# An antibody Fv against Guided entry of tail-anchored proteins factor 1

The surface this antibody covers is a short, methionine-bearing loop and the helix that follows it, where an exposed phenylalanine gives way to charged and polar side chains. It belongs to Guided entry of tail-anchored proteins factor 1.

Target sequence: MSFVVLQKDEEQESWMRAEIQDMKQELSAVNMMEEFARYTRLERKINKITDKLKTHVKAWIAQSLHSSGCPGITM

Starting design: VH: QVQLVQSGAEVKETGESLNISCKVSGNDDDDYVISWVRQMPGNGLEWMGRIGFYNGVTNYRPSFQGHVTISADKSTSTAYLQWRSLKASDTAMYYCAREKESDDDDDNDNPALDIWGQGTMVTVSS VL: EIVMTQSPLTLPVTPGAPASISCRSSQSLVDDDGYNALDWYLQKPGQSPQLLIYLASNRASGVPDRFSGSGSGTDFTLKISRVEAEDVGVYYCMQSLRLPDFGQGTRLEIK

Co-folded model of the target and the binder:
């Protein structure tokens, strides 16, 4: 795995984590009783990026285990 | 295709507990939201509350808060509507319905209810 | 919270004729993104409701193009260009700007 690929993966992960935090903070300020459509839309966006982050982390772990050549290590 | 299959009709007495279910099948992921809608005999539709399967968050119409409990079991893709103590006024048809999912290329999500269960008739005699 | 008023409550229609159903809200349904949070459903006799129109004017999947929605703010209309026998049932509008409220329904009948 090249150094450039690792840096790009870390930057992408950091961006997703920051975006999730920003949206969760926004969601906490939304009054669902008065802004139901906005609440549900933002909730869905948070879920989508959270799922993308989980997929990105899984792919990174699998790539790292393959590159390391260490059989039997389970994450 | 996505389907919502509800548990069968129930005949109960005032004061009994009840748990009715709504099983989701055919969804590609676990990022869906299920709403419960009541239809009293001869009347229109009433939104009761919702639950998100991904995050487990429930939201209630205030008039139903404390009278019913909405929950989900993510491992079985099943939502529940529960009463601790039924009233005669709980006699109604109960529907579960899924909030519409947006296309990946489309950012016009809204909480329209695009897929509905077949309904569960609950009859409560006094 | 938001009062949804439909008219007429009963709509007898000759087969093949157009039909129009009105839905009015007690406050504007325009959300922060400029969309109208108004949907239309049809409940055929003995069936579950089905989504017809979302965001005031978008047809749901599988809904014939004889159904159209229009309006904005507080006044919305569902139109059927040529009523067919299978269109019989109760039509509901629903707002979702706030916690969802349904209109009282419009029963479409063939006369």
């Amino acid at each position: 795995m090249s150094f450039v690929v690792l840096q790009k993966d870390e930057e992408q992960e950091s961006w997703m984590r920051a975006e999730i935090q920003d949206m969760k903070q926004e969601l906490s300020a939304v009054n669902m009783m008065e802004e139901f459509a906005r609440y549900t839309r933002l909730e869905r966006k948070i879920n989508k990026i959270t799922d993308k982050l989980k997929t990105h982390v899984k792919a990174w772990i699998a790539q790292s285990l393959h590159s390391s050549g260490c059989p039997g290590i389970t994450m | 295709q996505v389907q919502l299959v509800q548990s069968g009709a129930e005949v109960k007495e005032t004061g009994e507990s009840l748990n009715i279910s709504c099983k989701v099948s055919g969804n590609d992921d676990d990022d869906y939201v299920i709403s419960w809608v009541r239809q009293m005999p001869g009347n229109g539709l009433e939104w009761m509350g919702r639950i998100g399967f991904y995050n487990g968050v429930t939201n209630y119409r205030p008039s139903f808060q404390g009278h019913v409990t909405i929950s989900a079991d993510k491992s079985t893709s099943t939502a529940y509507l529960q009463w601790r103590s039924l009233k005669a006024s709980d006699t109604a048809m109960y529907y579960c319905a899924r909030e519409k999912e947006s296309d990946d290329d489309d950012d016009n999500d809204n909480p329209a209810l695009d897929i509905w269960g077949q309904g569960t008739m609950v009859t409560v005699s006094s | 919270e938001i009062v949804m008023t439909q008219s007429p409550l009963t709509l007898p229609v000759t087969p093949g004729a157009p039909a129009s159903i009105s839905c009015r809200s007690s406050q504007s349904l325009v959300d922060d993104d400029g969309y109208n949070a108004l949907d239309w459903y049809l409940q055929k006799p003995g069936q579950s409701p089905q989504l017809l129109i979302y965001l005031a004017s978008n047809r749901a999947s599988g809904v014939p193009d004889r159904f159209s929605g229009s309006g904005s703010g507080t006044d919305f209309t569902l139109k059927i260009s040529r009523v067919e026998a299978e269109d019989v049932g109760v039509y509901y509008c629903m707002q979702s700007l706030r916690l969802p409220d349904f209109g009282q329904g419009t029963r479409l009948e063939i006369k």

Every structure and binding outcome here comes from computation rather than from experiment. Binder residues carry HC or LC, for heavy or light chain, and residues without a prefix are the target's. Numbering runs sequentially along each chain. Each round is compared with the baseline, the best design so far.

## The heavy chain along the helix

Round 1. True or false: HC V33Y strengthens predicted binding?

Prediction: true, binding improves. The valine in CDR-H1 only grazes E43, whereas tyrosine packs against E43 and R44 and hydrogen-bonds to E43 and N47. HC R50 also gains a hold on T40. The ring probably supplies the reach that valine lacks, with a hydroxyl suited to this polar surface. HC V33Y joins the baseline.

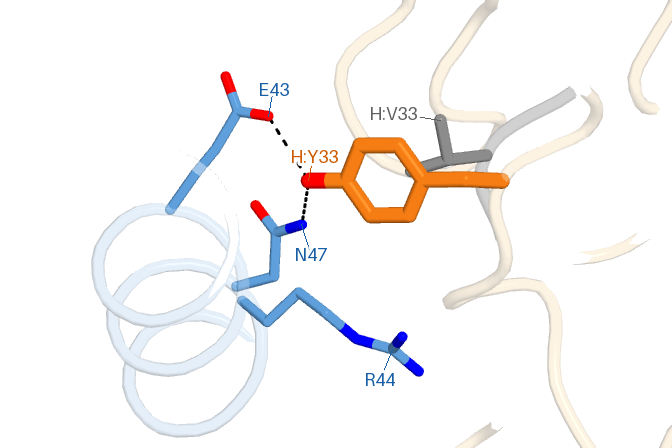
HC V33Y beside E43, R44 and N47, with the old side chain gray, the new one orange and target residues blue. Each close-up shows one of several predicted models, with close polar atoms joined by dashes; the text follows the consensus of the predictions, so the two can differ.

Round 2. Is HC Y54T favourable or unfavourable?

Prediction: unfavourable. This CDR-H2 tyrosine lies against N47, T50 and D51, hydrogen-bonding to K54 and the D51 backbone. Threonine keeps only the packing on N47. It has a hydroxyl too, but seems too short to span these helical turns. The tyrosine stays.

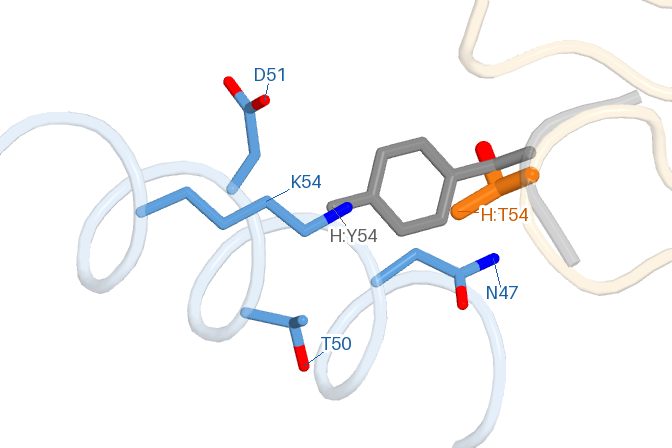
HC Y54T with N47, T50, D51 and K54.

Round 3. True or false: HC Y33R together with LC L97V boosts predicted affinity?

Prediction: false, affinity stays level. Arginine forms a salt bridge with E43 and still packs on R44, but it loses the N47 hydrogen bond and brings positive charge close to R44. These effects may cancel, though the pairing obscures each replacement's share. In CDR-L3, valine preserves leucine's backbone hydrogen bond to F36. Neither is kept.

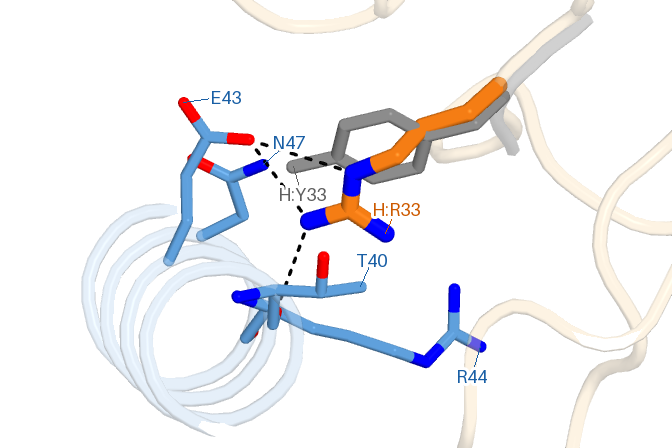
HC Y33R with T40, E43, R44 and N47.

Round 4. Should HC E99N be considered a downgrade?

Prediction: no, essentially a lateral move. This CDR-H3 glutamate only brushes F36, T40 and R44, and asparagine brushes R44 alone, so there is apparently little to lose. The baseline stands.

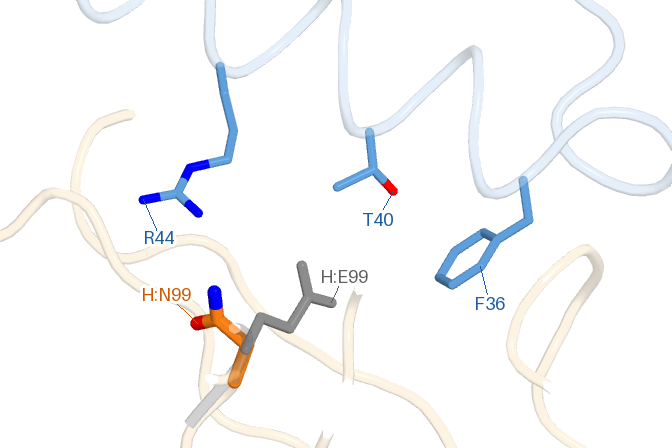
HC E99N with F36, T40 and R44.

Round 5. Is HC Y33D likely to gain or lose affinity?

Prediction: likely to lose a great deal. Aspartate makes a salt bridge with R44, but gives up tyrosine's packing and hydrogen bonds and puts negative charge beside E43. HC R50 also lets go of T40. Tyrosine and arginine are both long enough to pack here and can donate a hydrogen bond to E43, while aspartate probably repels it. HC Y33 remains.

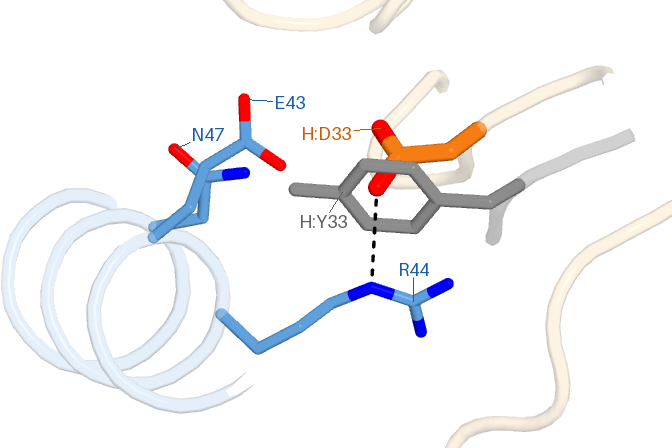
HC Y33D with E43, R44 and N47.

## The loop, the start of the helix and CDR-H2

Round 6. Does predicted binding drop with LC D31Y?

Prediction: no, it holds steady. In CDR-L1, a salt bridge with R41 is exchanged for packing against A37, R38 and R41, while LC S96 loses its backbone hydrogen bond to A37. An arginine can partner either an acid or a ring, which may explain the even trade. The aspartate is retained.

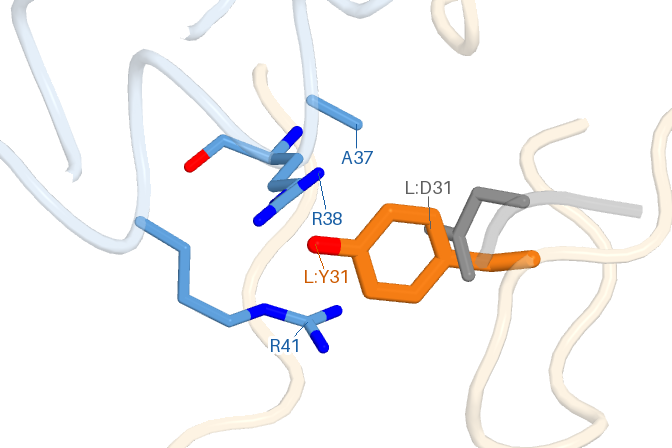
LC D31Y with A37, R38 and R41.

Round 7. True or false: LC R98L strengthens predicted binding?

Prediction: false, binding weakens. Both side chains pack on E34, but only arginine forms a salt bridge with it. Contacts from HC P111 and LC S96 to A37 also disappear. The acidic part of the loop seems to prefer a positive partner, and the arginine stays.

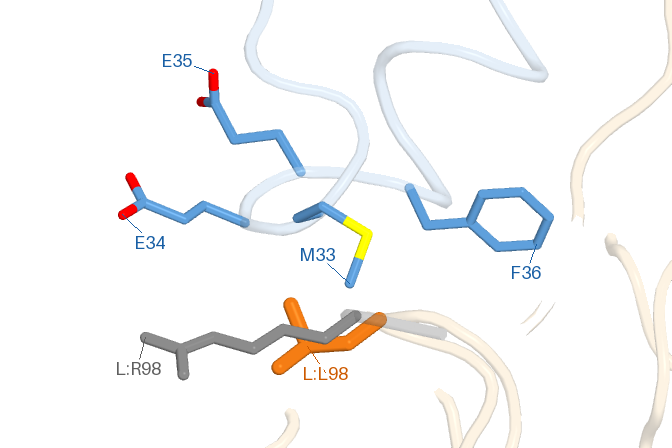
LC R98L with M33, E34, E35 and F36.

Round 8. Is HC P111D favourable or unfavourable?

Prediction: favourable. The CDR-H3 proline packs on F36 and A37, yet the aspartate finds no lasting contact in this model. Elsewhere, HC Y33 gains packing on T40 and HC N59 on F36, while hydrogen bonds to N47 and A37 are lost. The contacts do not clearly explain the gain; removing proline may let the loop settle differently. HC P111D enters the baseline.

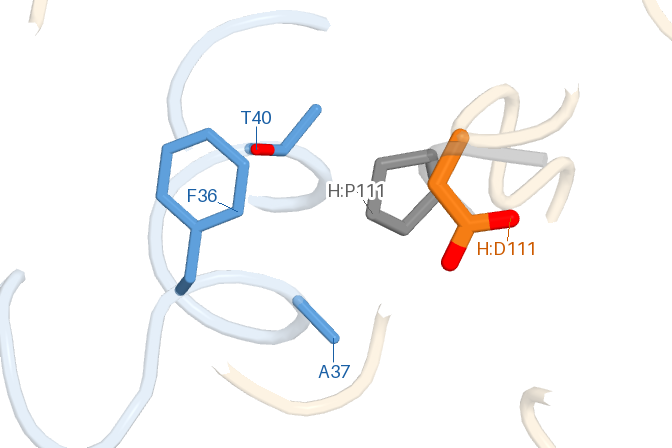
HC P111D with F36, A37 and T40.

Round 9. True or false: HC G52N together with LC L99G boosts predicted affinity?

Prediction: true, affinity goes up. Where the CDR-H2 glycine has no stable contact, asparagine packs on E43 and hydrogen-bonds to N47. In CDR-L3, leucine's packing on M33 and F36 gives way to a backbone hydrogen bond between glycine and M33. HC W47 now meets M32, HC R61 meets M33 and LC S96 meets F36, although HC R50 loses its salt bridge with E43.

One replacement may fill a polar gap while the other lets the target's loop draw closer, but neither can be credited alone. Both are carried forward.

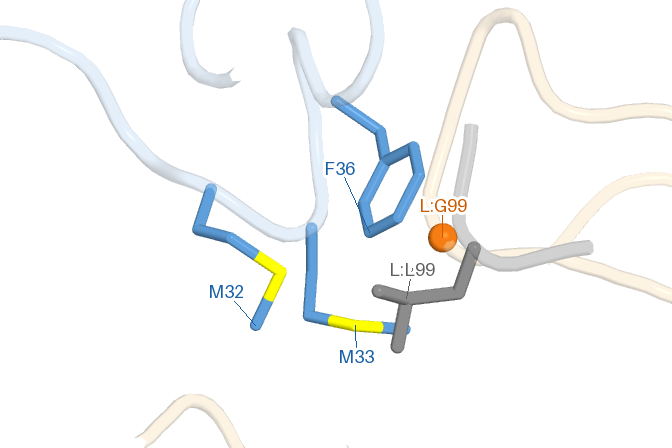
LC L99G with M32, M33 and F36.

Round 10. Should HC N55T be considered a downgrade?

Prediction: yes, a downgrade. This CDR-H2 asparagine hydrogen-bonds to E43 and N47, which threonine hardly reaches. HC E101 also loses its contacts with R44 and K48. Being polar is apparently not enough: the amide's length and its ability to both donate and accept hydrogen bonds probably matter. The asparagine stays.

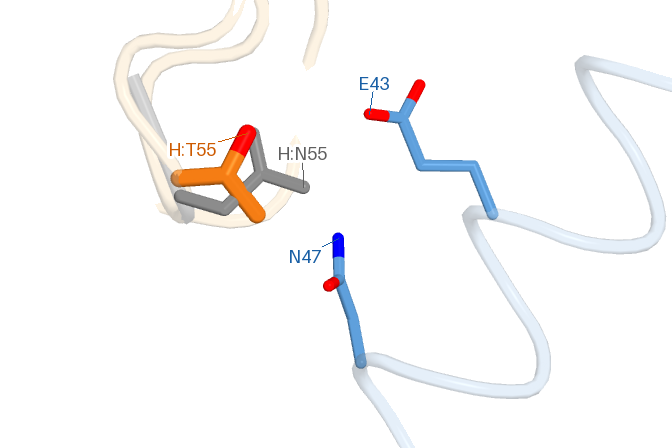
HC N55T with E43 and N47.

Round 11. Is LC P100H likely to gain or lose affinity?

Prediction: likely to lose heavily. Histidine packs on F36 just as proline does, but the packing of HC W47 on M32, HC N52 on E43 and HC R61 on M33 is lost, and LC D32 ends up near the like-charged E35. Such scattered changes suggest that proline's compact, rigid ring helps position CDR-L3 and the surrounding interface. It is retained.

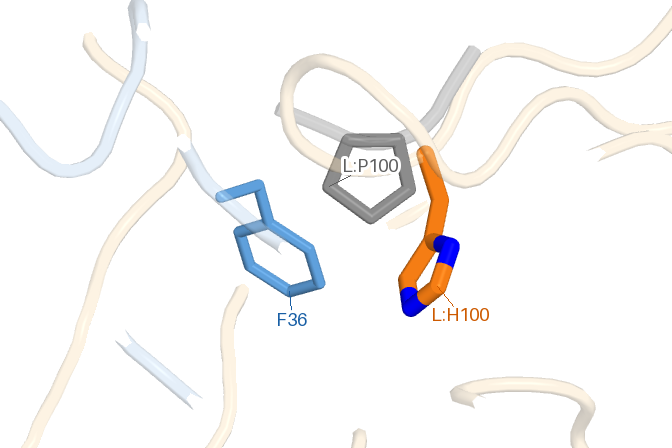
LC P100H with F36.

## Around R44 and F36

Round 12. Does predicted binding drop with HC Y33Q and HC D109E together?

Prediction: yes, it drops sharply. Glutamine only skims E43, R44 and N47, losing tyrosine's packing on T40 and E43 and its hydrogen bond to E43. In CDR-H3, glutamate keeps aspartate's packing and backbone hydrogen bond with R41, but its salt bridge shifts from R41 to R44. The contacts of HC R50 with T40 and HC E101 with K48 also vanish. Losing the ring is a plausible cause, but the blame cannot be divided. Neither replacement is kept.

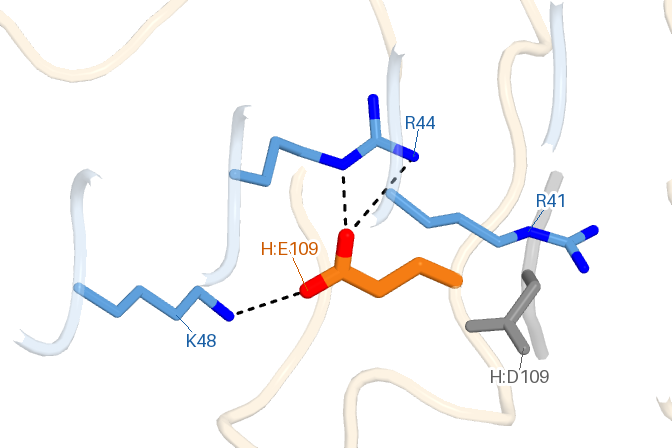
HC D109E with R41, R44 and K48.

Round 13. True or false: HC G56S together with HC E99A strengthens predicted binding?

Prediction: false, binding is essentially unchanged. At HC 56, neither glycine nor serine holds on to the target. HC E99 has a salt bridge with R44 in the current baseline, and alanine loses it, but HC D111 forms one instead. The acid-rich CDR-H3 seems able to offer R44 another partner. The baseline stands.

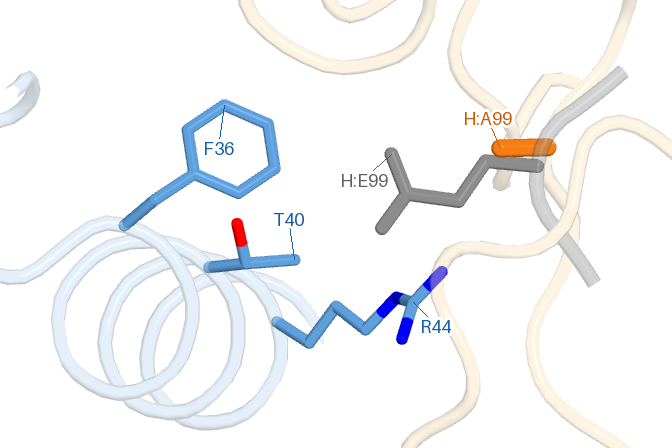
HC E99A with F36, T40 and R44.

Round 14. Is HC K100H favourable or unfavourable?

Prediction: neither, it looks neutral. The CDR-H3 lysine makes only glancing contact with R44, and histidine gains a backbone hydrogen bond to it. Neither side chain appears to do much at the interface, so the lysine stays.

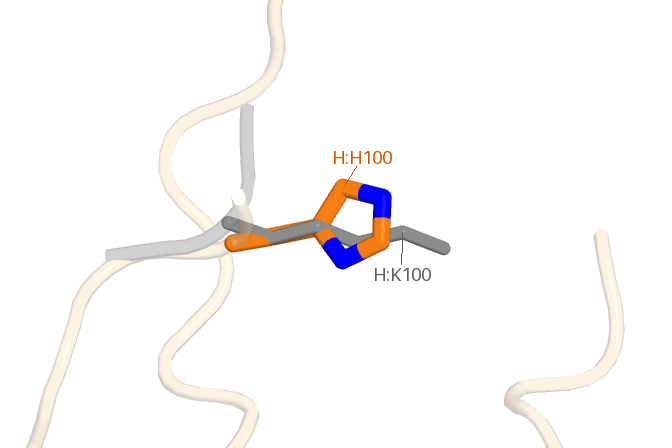
HC K100H, with no target residue close enough to be drawn.

Round 15. True or false: HC R50L boosts predicted affinity?

Prediction: false, affinity goes down. This CDR-H2 arginine packs on F36 and T40 and hydrogen-bonds to T40. Leucine packs on M32 and F36 but abandons T40, while the hydrogen bonds from HC N52 to N47 and HC Y54 to the D51 backbone are lost. Where the hydrophobic patch meets the polar helix, a long side chain with a polar tip probably serves both. The arginine remains.

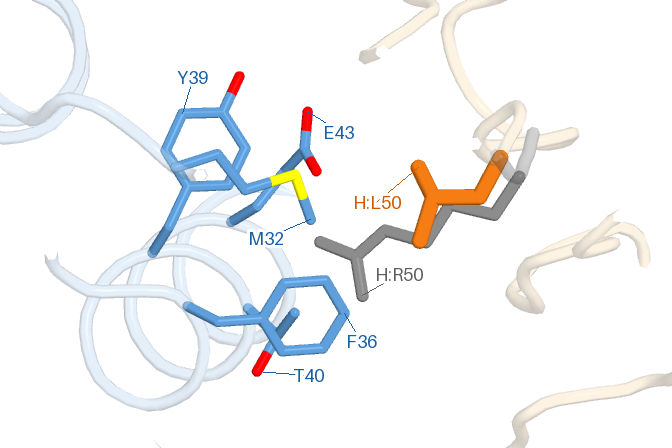
HC R50L with M32, F36, Y39, T40 and E43.

Round 16. Should LC P100R be considered a downgrade?

Prediction: yes, a downgrade, though milder than with histidine. Arginine also keeps the packing on F36, yet HC N52 again loses its packing on E43 and HC R61 on M33, and HC E101 no longer packs on R44. This supports the inference that proline contributes shape as well as contact, and it stays.

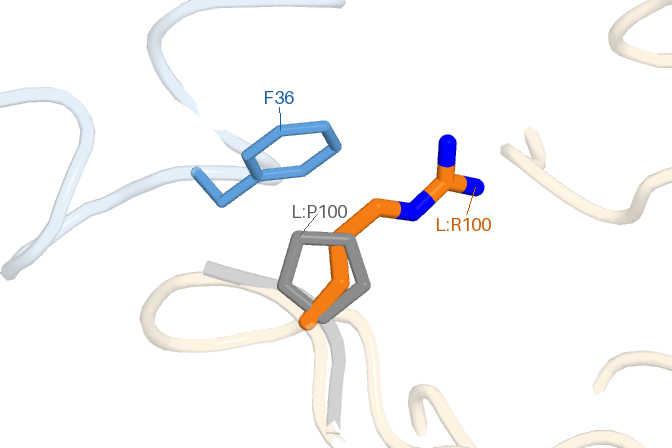
LC P100R with F36.

## The whole interface

The best design carries HC V33Y, HC G52N, HC P111D and LC L99G. It is predicted to bind far better than the starting design, with moderate confidence in the modelled interface.

Final design: VH: QVQLVQSGAEVKETGESLNISCKVSGNDDDDYYISWVRQMPGNGLEWMGRINFYNGVTNYRPSFQGHVTISADKSTSTAYLQWRSLKASDTAMYYCAREKESDDDDDNDNDALDIWGQGTMVTVSS VL: EIVMTQSPLTLPVTPGAPASISCRSSQSLVDDDGYNALDWYLQKPGQSPQLLIYLASNRASGVPDRFSGSGSGTDFTLKISRVEAEDVGVYYCMQSLRGPDFGQGTRLEIK

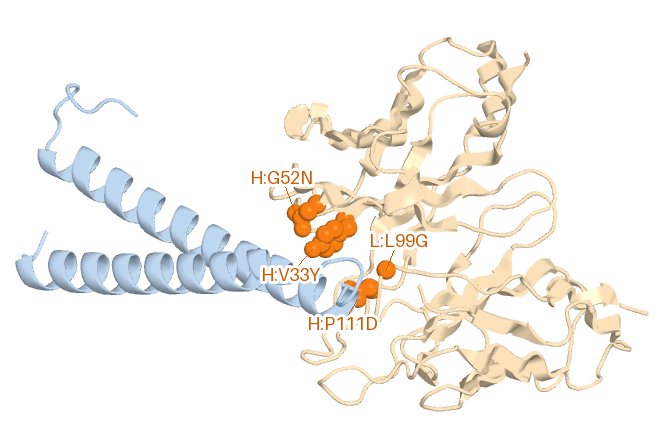
The whole final complex, with the target pale blue, the binder pale orange and side chains that differ from the start shown as orange spheres.

Along the helix, the predictions favour side chains that both pack and hydrogen-bond: tyrosine at HC 33 against T40 and E43, tyrosine at HC 54 across N47, T50 and D51, and arginine at HC 50 over F36 and T40. Asparagine suits E43 and N47, both at HC 55 and, as part of a paired replacement, at HC 52. The basic R41, R44 and K48 are met by CDR-H3 acids, including HC D109 and HC E101. Aspartate is preferred to proline at HC 111 and packs on F36 and T40 in the final model.

At the loop end, the predictions favour arginine at LC 98 for E34 and proline at LC 100 beside F36. HC W47 covers M32 and F36, while LC L97 and LC G99, the other half of that pair, hydrogen-bond to the target's backbone. HC 99, HC 100 and LC 31 look more tolerant.

The predictions argue against a short acid at HC 33 next to E43, threonine at HC 54 or HC 55, leucine in place of the arginine at HC 50 or LC 98, and bulkier side chains in place of LC P100.